# A Strand Edge, a Basic Patch and an Acidic Loop: Designing a Minibinder

## The surface and its partner

The surface we look at today has three characters. One is the exposed edge of a β-strand, ready to pair with another strand. Beside it lies a patch rich in arginine and lysine, and further along an acidic loop borders a greasy, aromatic hollow. It belongs to a bacterial pyridoxamine 5'-phosphate oxidase N-terminal domain-containing protein. Nobody has measured binding here: the structures and the effects I describe all come from a prediction model.

Target sequence: MGASLVAPDGGQQNTRTRIINAPPGDTAMIGTPEQDAFINEQRWAVVTTLRRDGTPTNSVVFYAREGDEIFFSTAAGRLKAKTVRKDPRIAITILDEGAPFRFLTLEGKATIQTESIVPGHVAVNKAMRRADFTPPEGFEERLNKDGRLLIRLKPERVSGVVNRG

The partner is a minibinder of 63 residues, a short strand and loop followed by two helices.

Starting binder sequence: GPAHFHLDIDVPDPALRRVYAAYEREFEALGRRARMTPEALEEVRERVRRMIRAMEAALRARR

Backbone model:
Amino acid sequence: MGASLVAPDGGQQNTRTRIINAPPGDTAMIGTPEQDAFINEQRWAVVTTLRRDGTPTNSVVFYAREGDEIFFSTAAGRLKAKTVRKDPRIAITILDEGAPFRFLTLEGKATIQTESIVPGHVAVNKAMRRADFTPPEGFEERLNKDGRLLIRLKPERVSGVVNRG
Amino acid sequence: GPAHFHLDIDVPDPALRRVYAAYEREFEALGRRARMTPEALEEVRERVRRMIRAMEAALRARR
């Protein structure tokens, strides 16, 4: 999962280094170019998972992206972790913070990552803050104590309204 | 049944945990609405906007 530094392949400033080797997932597009760009522009979503009886449940999360996958944090004891373990179907609806209202729903089957979770949590924090983030002392210990894990989705279906003219 | 909205964010900073705690009840109250209508989605968006502003203010105050 590309833990290496992501360097822009189409960057405007790097006349010397050939765009520094293409970052992992540089060509991994999700949906149309406009849909793909929308995913990179936004930072939070409503995540829908299914209870055993088929009833939907929703959570507000911040997400990060790595290539063609989107991921977010949840705790093992929370409803989302429990529901995904039993039924991996998931919808992640990314909502525009501004106007006009735009949204994009990503659907597919979630996977759960319980190991090596620090880089993903750092990425989610950077996305949430739209700023750099250095994990504080004890960060990994606290994540483990809280039972934090990552839920990941490689989208199988993409739909929504992301045009802006 | 009605949709349920929960707030599920890992917040390492104490200042951000206070913001999270302040908004958690607002998102749970949204979850009691019967359907995920366009109106309900707009209410979610509005609350998230306010929460983000509060988070950003809390981070600036830590400077």

In the starting model, the binder's strand, H4 to L7, pairs with the target around N58 and V60. Its loop sets D8 and D10 among the target's R78, K80, R142 and R148. Helix 2 lays V44, R45 and V48 against the target's W44, with R45 also reaching E97 and G98. Each variant below is compared with the working design, the best so far, and usually carries several mutations at once.

## The binder's strand and the arginine on helix 2

The opening variant carries P to S at position 2, L to R at position 7, Y to F at position 20 and R to E at position 45. It is predicted to be strongly deleterious, so the working design stands. Before the change, L7 sits against the target's V60, and R45 lies along W44 and F101 while its side chain hydrogen-bonds to the backbone of E97 and G98. The model settles on no clear pose for the variant, so there are no new contacts to read. One plausible factor is charge: glutamate at 45 would face the target's acidic D96 and E97.

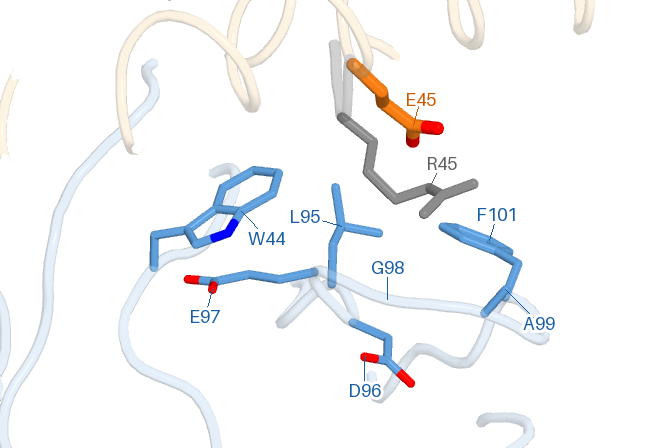
R to E at position 45, near the target's W44, D96, E97 and F101, with the old side chain gray, the new one orange, target residues blue and the variant laid onto the earlier design's pose. In every panel, a dashed line is a polar contact in that particular model; some don't hold up in repeat predictions, and the text doesn't count them.

Next come A to S at position 3, F to Y at position 5, L to F at position 7 and L to M at position 16. This combination is predicted to diminish binding by a wide margin, and none of it is kept. Y5 stays beside the target's N58 but loses V46. F7 still covers V60, yet its backbone no longer hydrogen-bonds to R78. Over on helix 2, R45 trades the backbone of E97 for that of D96. These are modest shifts, and they don't explain so large a drop.

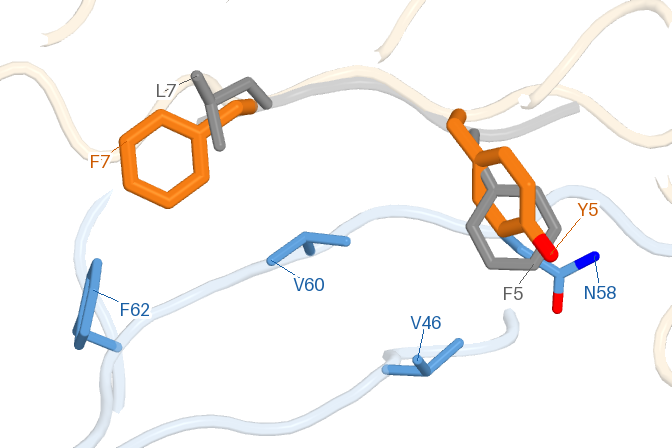
L to F at position 7 and F to Y at position 5, with the target's V46, N58, V60 and F62.

The following variant has H to K at position 6, I to K at position 9 and L to I at position 59. Its predicted effect is strongly deleterious; the working design is unchanged. H6 had paired backbone to backbone with N58 and V60, and I9 had rested on the target's F62. No reliable pose replaces them. Lysine at 9 probably suits that spot poorly, since it brings a charge to a greasy contact.

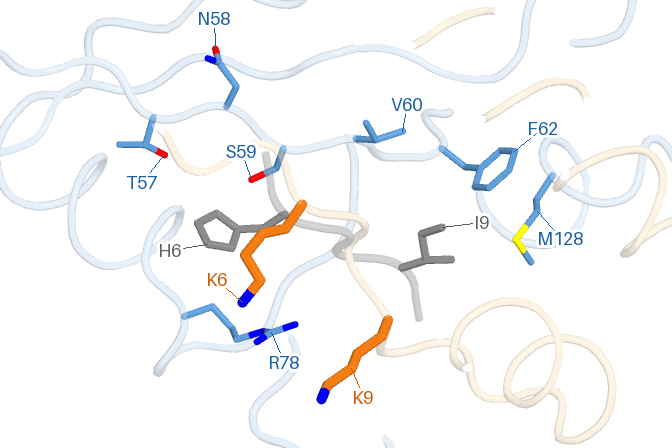
H to K at position 6 and I to K at position 9, with the target's N58, V60, F62 and R78.

Now H to L at position 4, P to W at position 12, Y to E at position 20 and V to F at position 44. Binding is predicted to fall sharply, and the working design carries on as before. That is awkward, because the contacts look richer. W12 keeps F133 and F139 and adds P136, R142 and a hydrogen bond to N125. E20 forms a salt bridge with the target's R78, and F44 spreads from W44 onto V46 and V60. R45 does lose its hydrogen bond to the backbone of E97, but the contacts as a whole don't account for the result. More touching is not always better.

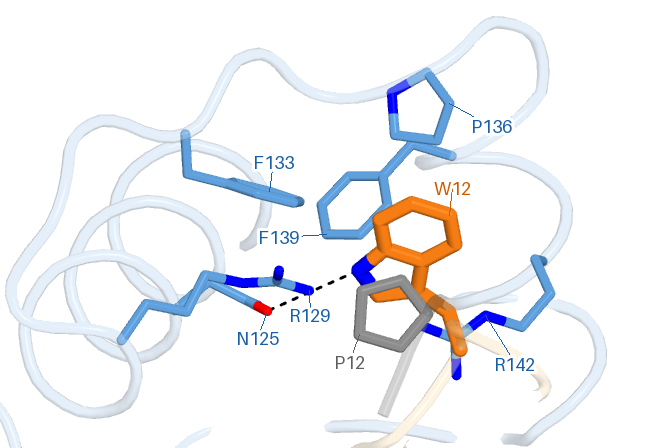
P to W at position 12, with the target's N125, F133, P136, F139 and R142.

Another variant combines H to Y at position 4, H to W at position 6 and R to Q at position 45. It is predicted to be deleterious, though less severely than the variants before it, and it is set aside. W6 keeps its backbone pairing and gains the target's L79. Y4 keeps its pairing with N58 but loses an additional backbone hydrogen bond there. Q45 still touches W44 but gives up F101 and the backbone of E97 and G98. Glutamine is shorter than arginine and uncharged, which may be why it lets go of the acidic loop.

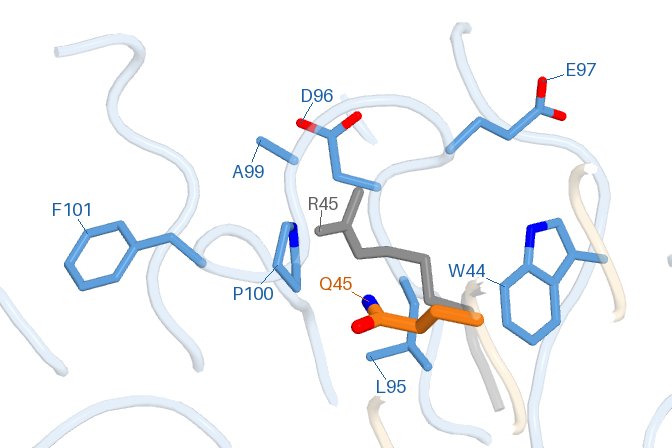
R to Q at position 45, with the target's W44, D96, E97 and F101.

## From the strand into the loop

Here we have H to D at position 6, P to G at position 12, V to I at position 48 and I to N at position 52. The prediction is strongly deleterious, and the working design stays put. D6 finds a salt bridge with the target's K80 and a hydrogen bond to T74, but it loses its backbone pairing with N58 and V60, and neighboring D8 loses its own pairing with V60. G12 touches nothing, where P12 had met F133 and F139. N52 swaps the greasy F62 for hydrogen bonds to R43 and E97, while I48 stays on W44. The lost strand pairing may cost more than the new salt bridge returns, though the variant can't separate the two.

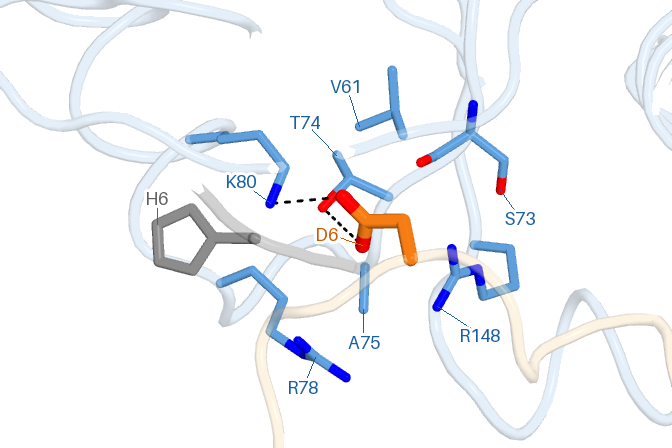
H to D at position 6, with the target's T74, R78, K80 and R148 and the old binder laid onto the new pose.

The next set is A to P at position 3, L to F at position 7, D to V at position 10 and P to A at position 12. It is predicted to diminish binding strongly, so nothing carries over. D10 had formed salt bridges with the target's R142 and R148. V10 still touches R148, along with S73 and H121, but the salt bridges are gone. A12 keeps F139 and loses F133, and F7 again lacks the backbone hydrogen bond to R78. The likeliest cost is at position 10, where valine has no charge to offer two arginines.

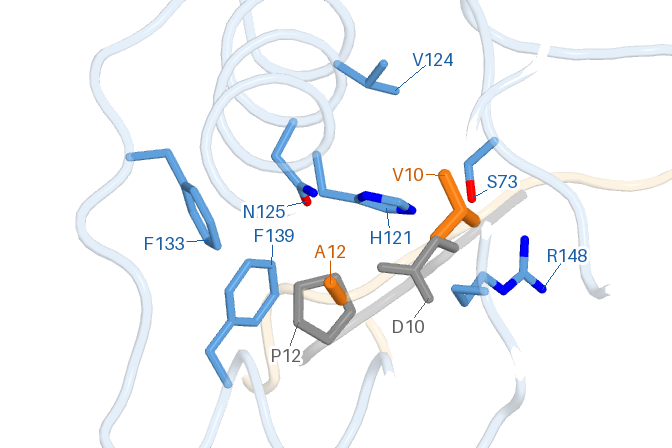
D to V at position 10 and P to A at position 12, with the target's S73, H121, F133, F139 and R148.

Consider H to Y at position 6, Y to F at position 20 and M to P at position 36. This variant is predicted to boost binding, and all three mutations enter the working design. Y6 keeps the backbone pairing with N58 and V60, and its side chain now lies against N58, S59 and R78. On helix 1, F20 moves from a glancing touch on R78 to a firmer contact with M128. P36 loses the contact M36 had with N58. Phenylalanine, lacking tyrosine's hydroxyl, probably suits the greasy M128 well, but the gain belongs to the set.

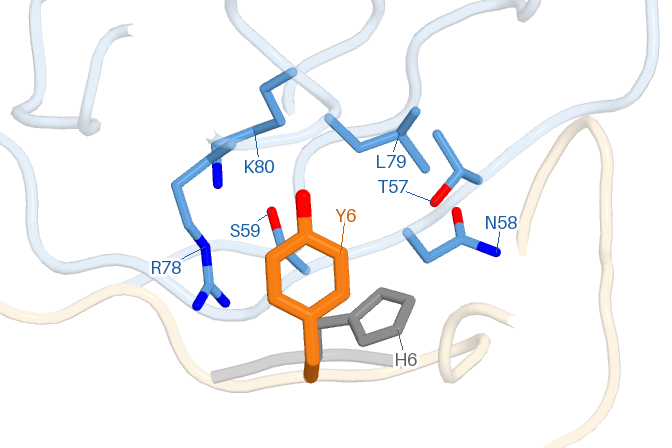
H to Y at position 6, with the target's N58, S59, R78 and L79.

With that background, we take A to M at position 3, V to P at position 11 and F to K at position 20. The prediction is deleterious, and F20 remains in the working design. P11 still meets the target's M128, and M3 touches nothing, as A3 did. K20 loses M128 altogether. A charged lysine is a poor match for that greasy contact, which may explain part of the decline.

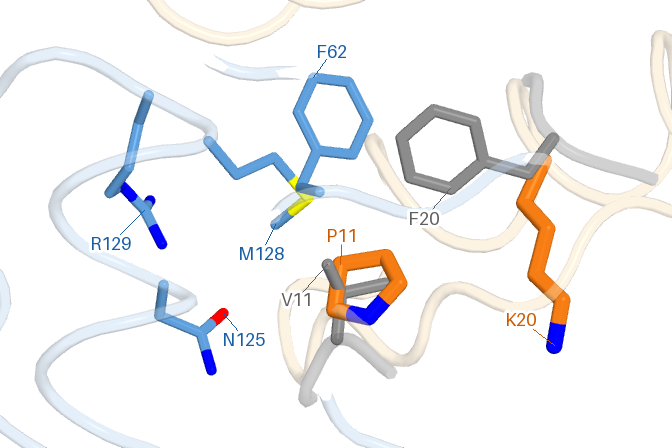
V to P at position 11 and F to K at position 20, with the target's F62, N125, M128 and R129.

## The loop and both helices

Now the mutations are H to Y at position 4, I to Y at position 9, D to R at position 10 and V to W at position 44. Together they are predicted to be strongly deleterious, and the working design holds. I9 had rested on F62, and D10 had bridged to R142 and R148. The model offers no trustworthy pose for the variant. Arginine at 10 would put positive charge beside the target's own arginines, a likely source of repulsion.

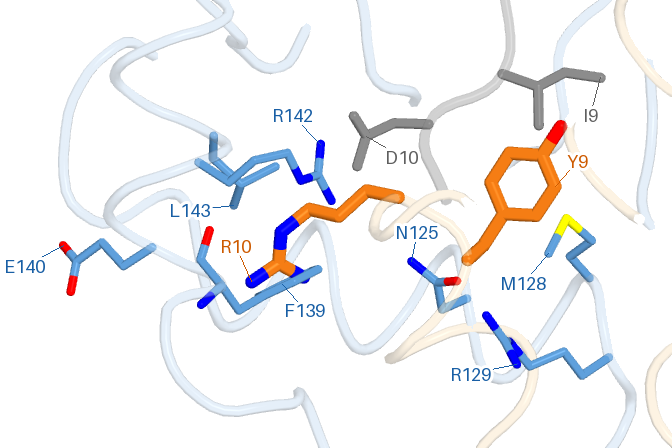
D to R at position 10 and I to Y at position 9, with the target's M128, R129, F139 and R142 and the variant laid onto the earlier design's pose.

A further variant brings P to A at position 12, A to K at position 34 and R to K at position 45. Its predicted effect is a large loss, and it is not adopted. A12 holds on to F133 but drops P136 and F139, perhaps simply because alanine is smaller. K45 keeps W44 and the positive charge, yet loses the hydrogen bond to the backbone of E97. K34 meets nothing on the target. Elsewhere, Y6 leaves N58 and V11 leaves M128.

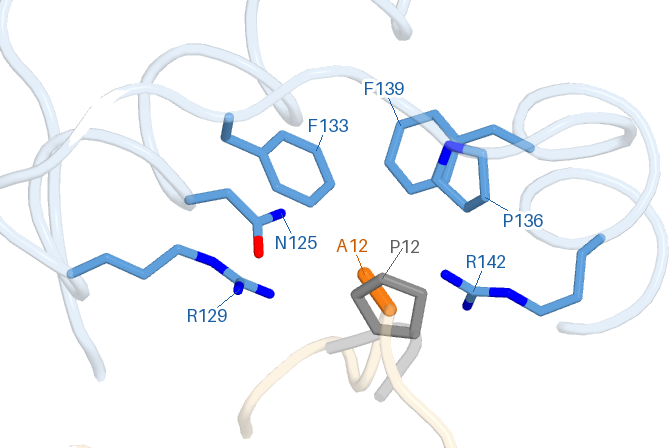
P to A at position 12, with the target's N125, F133, P136, F139 and R142.

We turn to F to V at position 5, I to V at position 9 and R to E at position 17. The variant is predicted to be strongly deleterious, and the working design stays the same. V5 only grazes N58 and V60, and no longer reaches V46; valine's smaller side chain probably explains that. V9 remains on F62. E17 turns a like-charge approach to the target's R142 into a salt bridge, but D10 loses its salt bridge with R148.

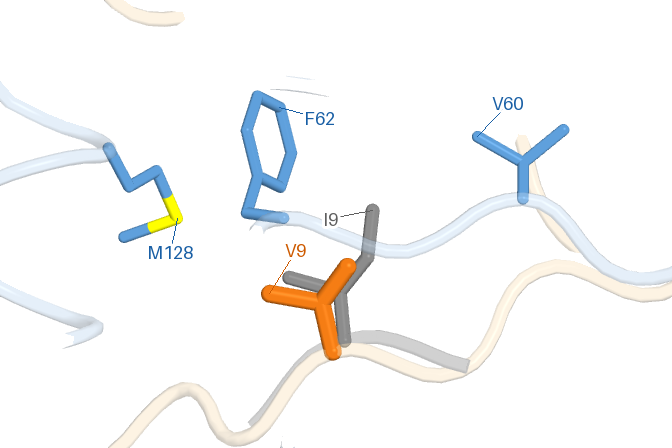
I to V at position 9, with the target's V60, F62 and M128.

The next variant holds F to M at position 5, Y to N at position 6, L to E at position 7 and R to L at position 45. Binding is predicted to drop a long way, and the mutations are dropped too. These residues had covered V46, N58, V60 and R78 along the strand, and W44 and the backbone of E97 from helix 2. No dependable pose shows what replaces them. Glutamate at 7 would set a charge against greasy V60, one plausible problem among several.

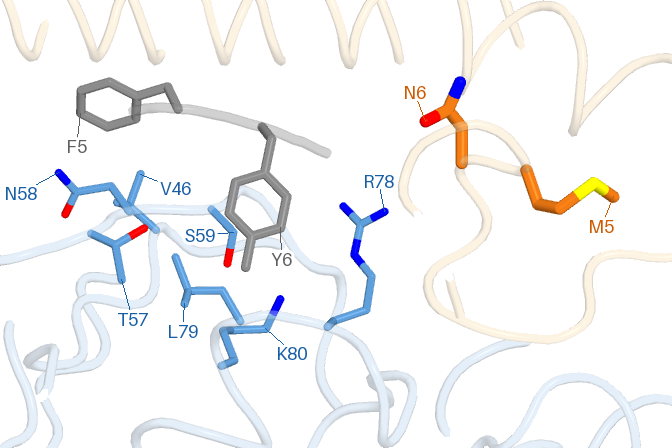
Y to N at position 6 and F to M at position 5, with the target's V46, N58, S59 and R78 and the variant laid onto the earlier design's pose.

## The strand, the loop and the hollow by W44

This one has F to Y at position 5, Y to K at position 6, P to D at position 12 and I to S at position 52. It is predicted to be beneficial, and all four mutations join the working design. Y5 keeps both V46 and N58. K6 gives up its side-chain contacts and the pairing with N58, but holds its backbone pairing with V60. D12 stays on P136 and F139 and adds a salt bridge with the target's R142. S52 exchanges the greasy contact with F62 for hydrogen bonds to R43, W44 and E97, while F20 now reaches F62 and I9 reaches W44. The opposite charges of D12 and R142 offer a reasonable explanation, though no variant tests D12 alone.

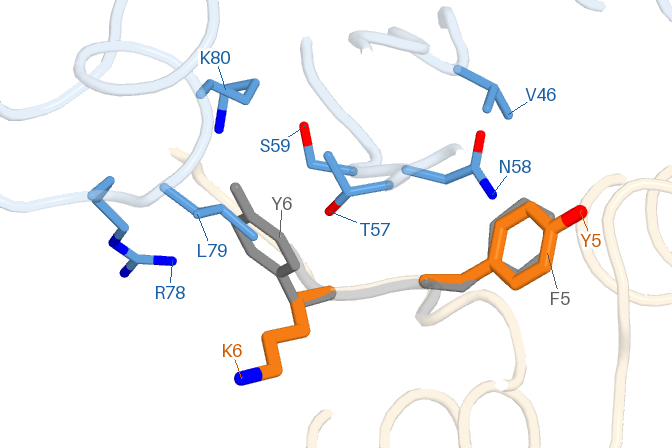
Y to K at position 6 and F to Y at position 5, with the target's V46, N58, S59 and R78.

Next, Y to V at position 5, V to T at position 11 and T to S at position 37. The prediction is deleterious, and Y5 and V11 stay. V5 loses V46 and only brushes N58 and V60. T11 has just a light touch on M128, R129 and R142, where V11 had a solid contact with M128. Position 37 meets nothing before or after. The small valine at 5 probably leaves part of the strand edge uncovered.

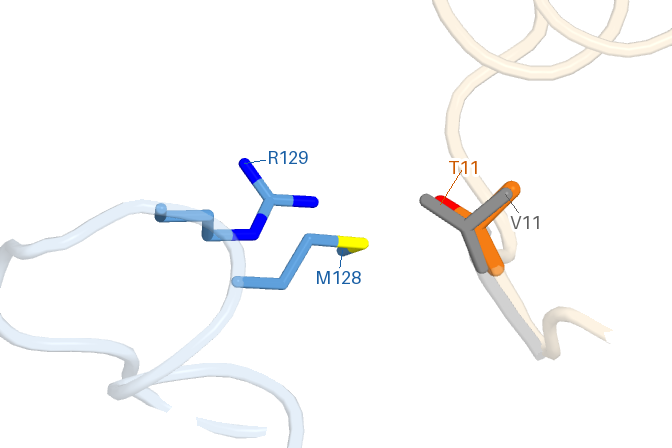
V to T at position 11, with the target's M128 and R129.

Then D to N at position 8, L to M at position 16 and S to T at position 52. This variant is predicted to be strongly deleterious, leaving the working design as it is. D8 had made salt bridges with the target's R78, K80 and R148 and a hydrogen bond to T74. With no convincing pose, the new contacts are unknown. Asparagine is close to aspartate in size but has no charge, so those salt bridges can't form.

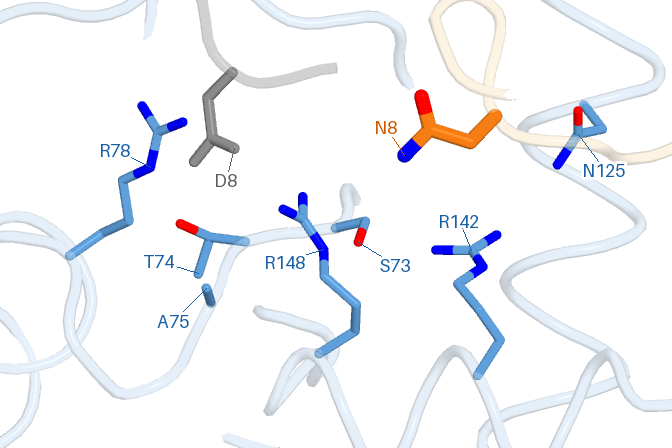
D to N at position 8, with the target's T74, R78, R142 and R148 and the variant laid onto the earlier design's pose.

Finally, D to Q at position 13, L to Y at position 16, P to Y at position 38 and R to F at position 45. Binding is predicted to diminish greatly, and the working design is kept. R45 had lain against D96, E97 and F101; D13 and L16 had made only light contacts, and P38 none. The variant's pose is too uncertain to read. Phenylalanine could still meet F101, but it has no positive charge to set against D96 and E97, which may matter here.

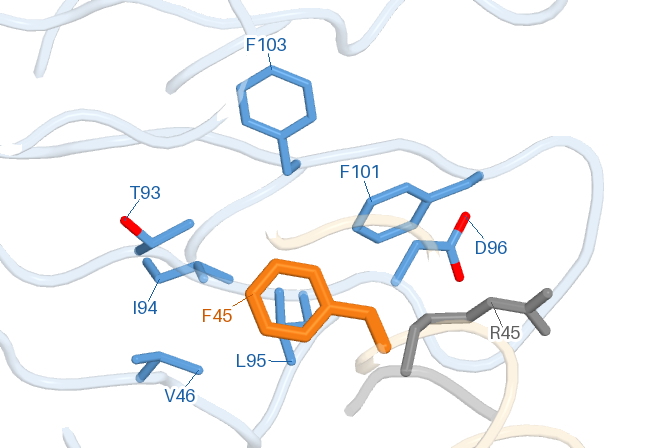
R to F at position 45, with the target's V46, D96, F101 and F103 and the variant laid onto the earlier design's pose.

The best design overall is therefore the one carrying Y5, K6, F20, D12, P36 and S52. It is predicted to be a large improvement on the starting binder.

Final binder sequence: GPAHYKLDIDVDDPALRRVFAAYEREFEALGRRARPTPEALEEVRERVRRMSRAMEAALRARR

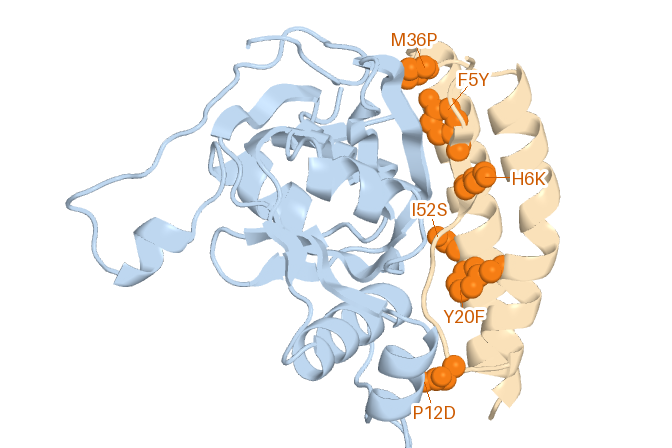
The whole final complex, with the target pale blue, the binder pale orange and the side chains that differ from the start shown as orange spheres.

## What this target wants from a binder

Every variant changed several positions together, so these lessons are what the predictions favor, not proven effects of single residues.

Along the strand edge, they favor backbone pairing with the target's N58 and V60. Position 5 seems to want an aromatic ring over V46 and N58: phenylalanine and tyrosine both appear in working designs, while valine and methionine appear only in variants that lose. Position 6 is more tolerant, since both tyrosine and lysine are carried forward at different stages. At 7, leucine against V60 is safest; arginine, glutamate and phenylalanine all came with losses.

The basic patch asks for acid. Aspartates at 8 and 10 face R78, K80, R142 and R148, and variants that remove or reverse those charges fare badly. Aspartate at 12 extends the pattern to R142.

The greasy spots want greasy side chains: isoleucine at 9 near F62, valine at 11 near M128, and phenylalanine at 20, where lysine loses its contact. Position 52 accepts a small polar serine that hydrogen-bonds to R43, W44 and E97.

At 45, keep arginine beside D96, E97 and F101. Glutamate, glutamine, lysine, leucine and phenylalanine all sat in losing variants, though never alone. Above all, avoid acid facing the acidic loop, positive charge facing the arginines, and the assumption that extra contacts must mean stronger predicted binding.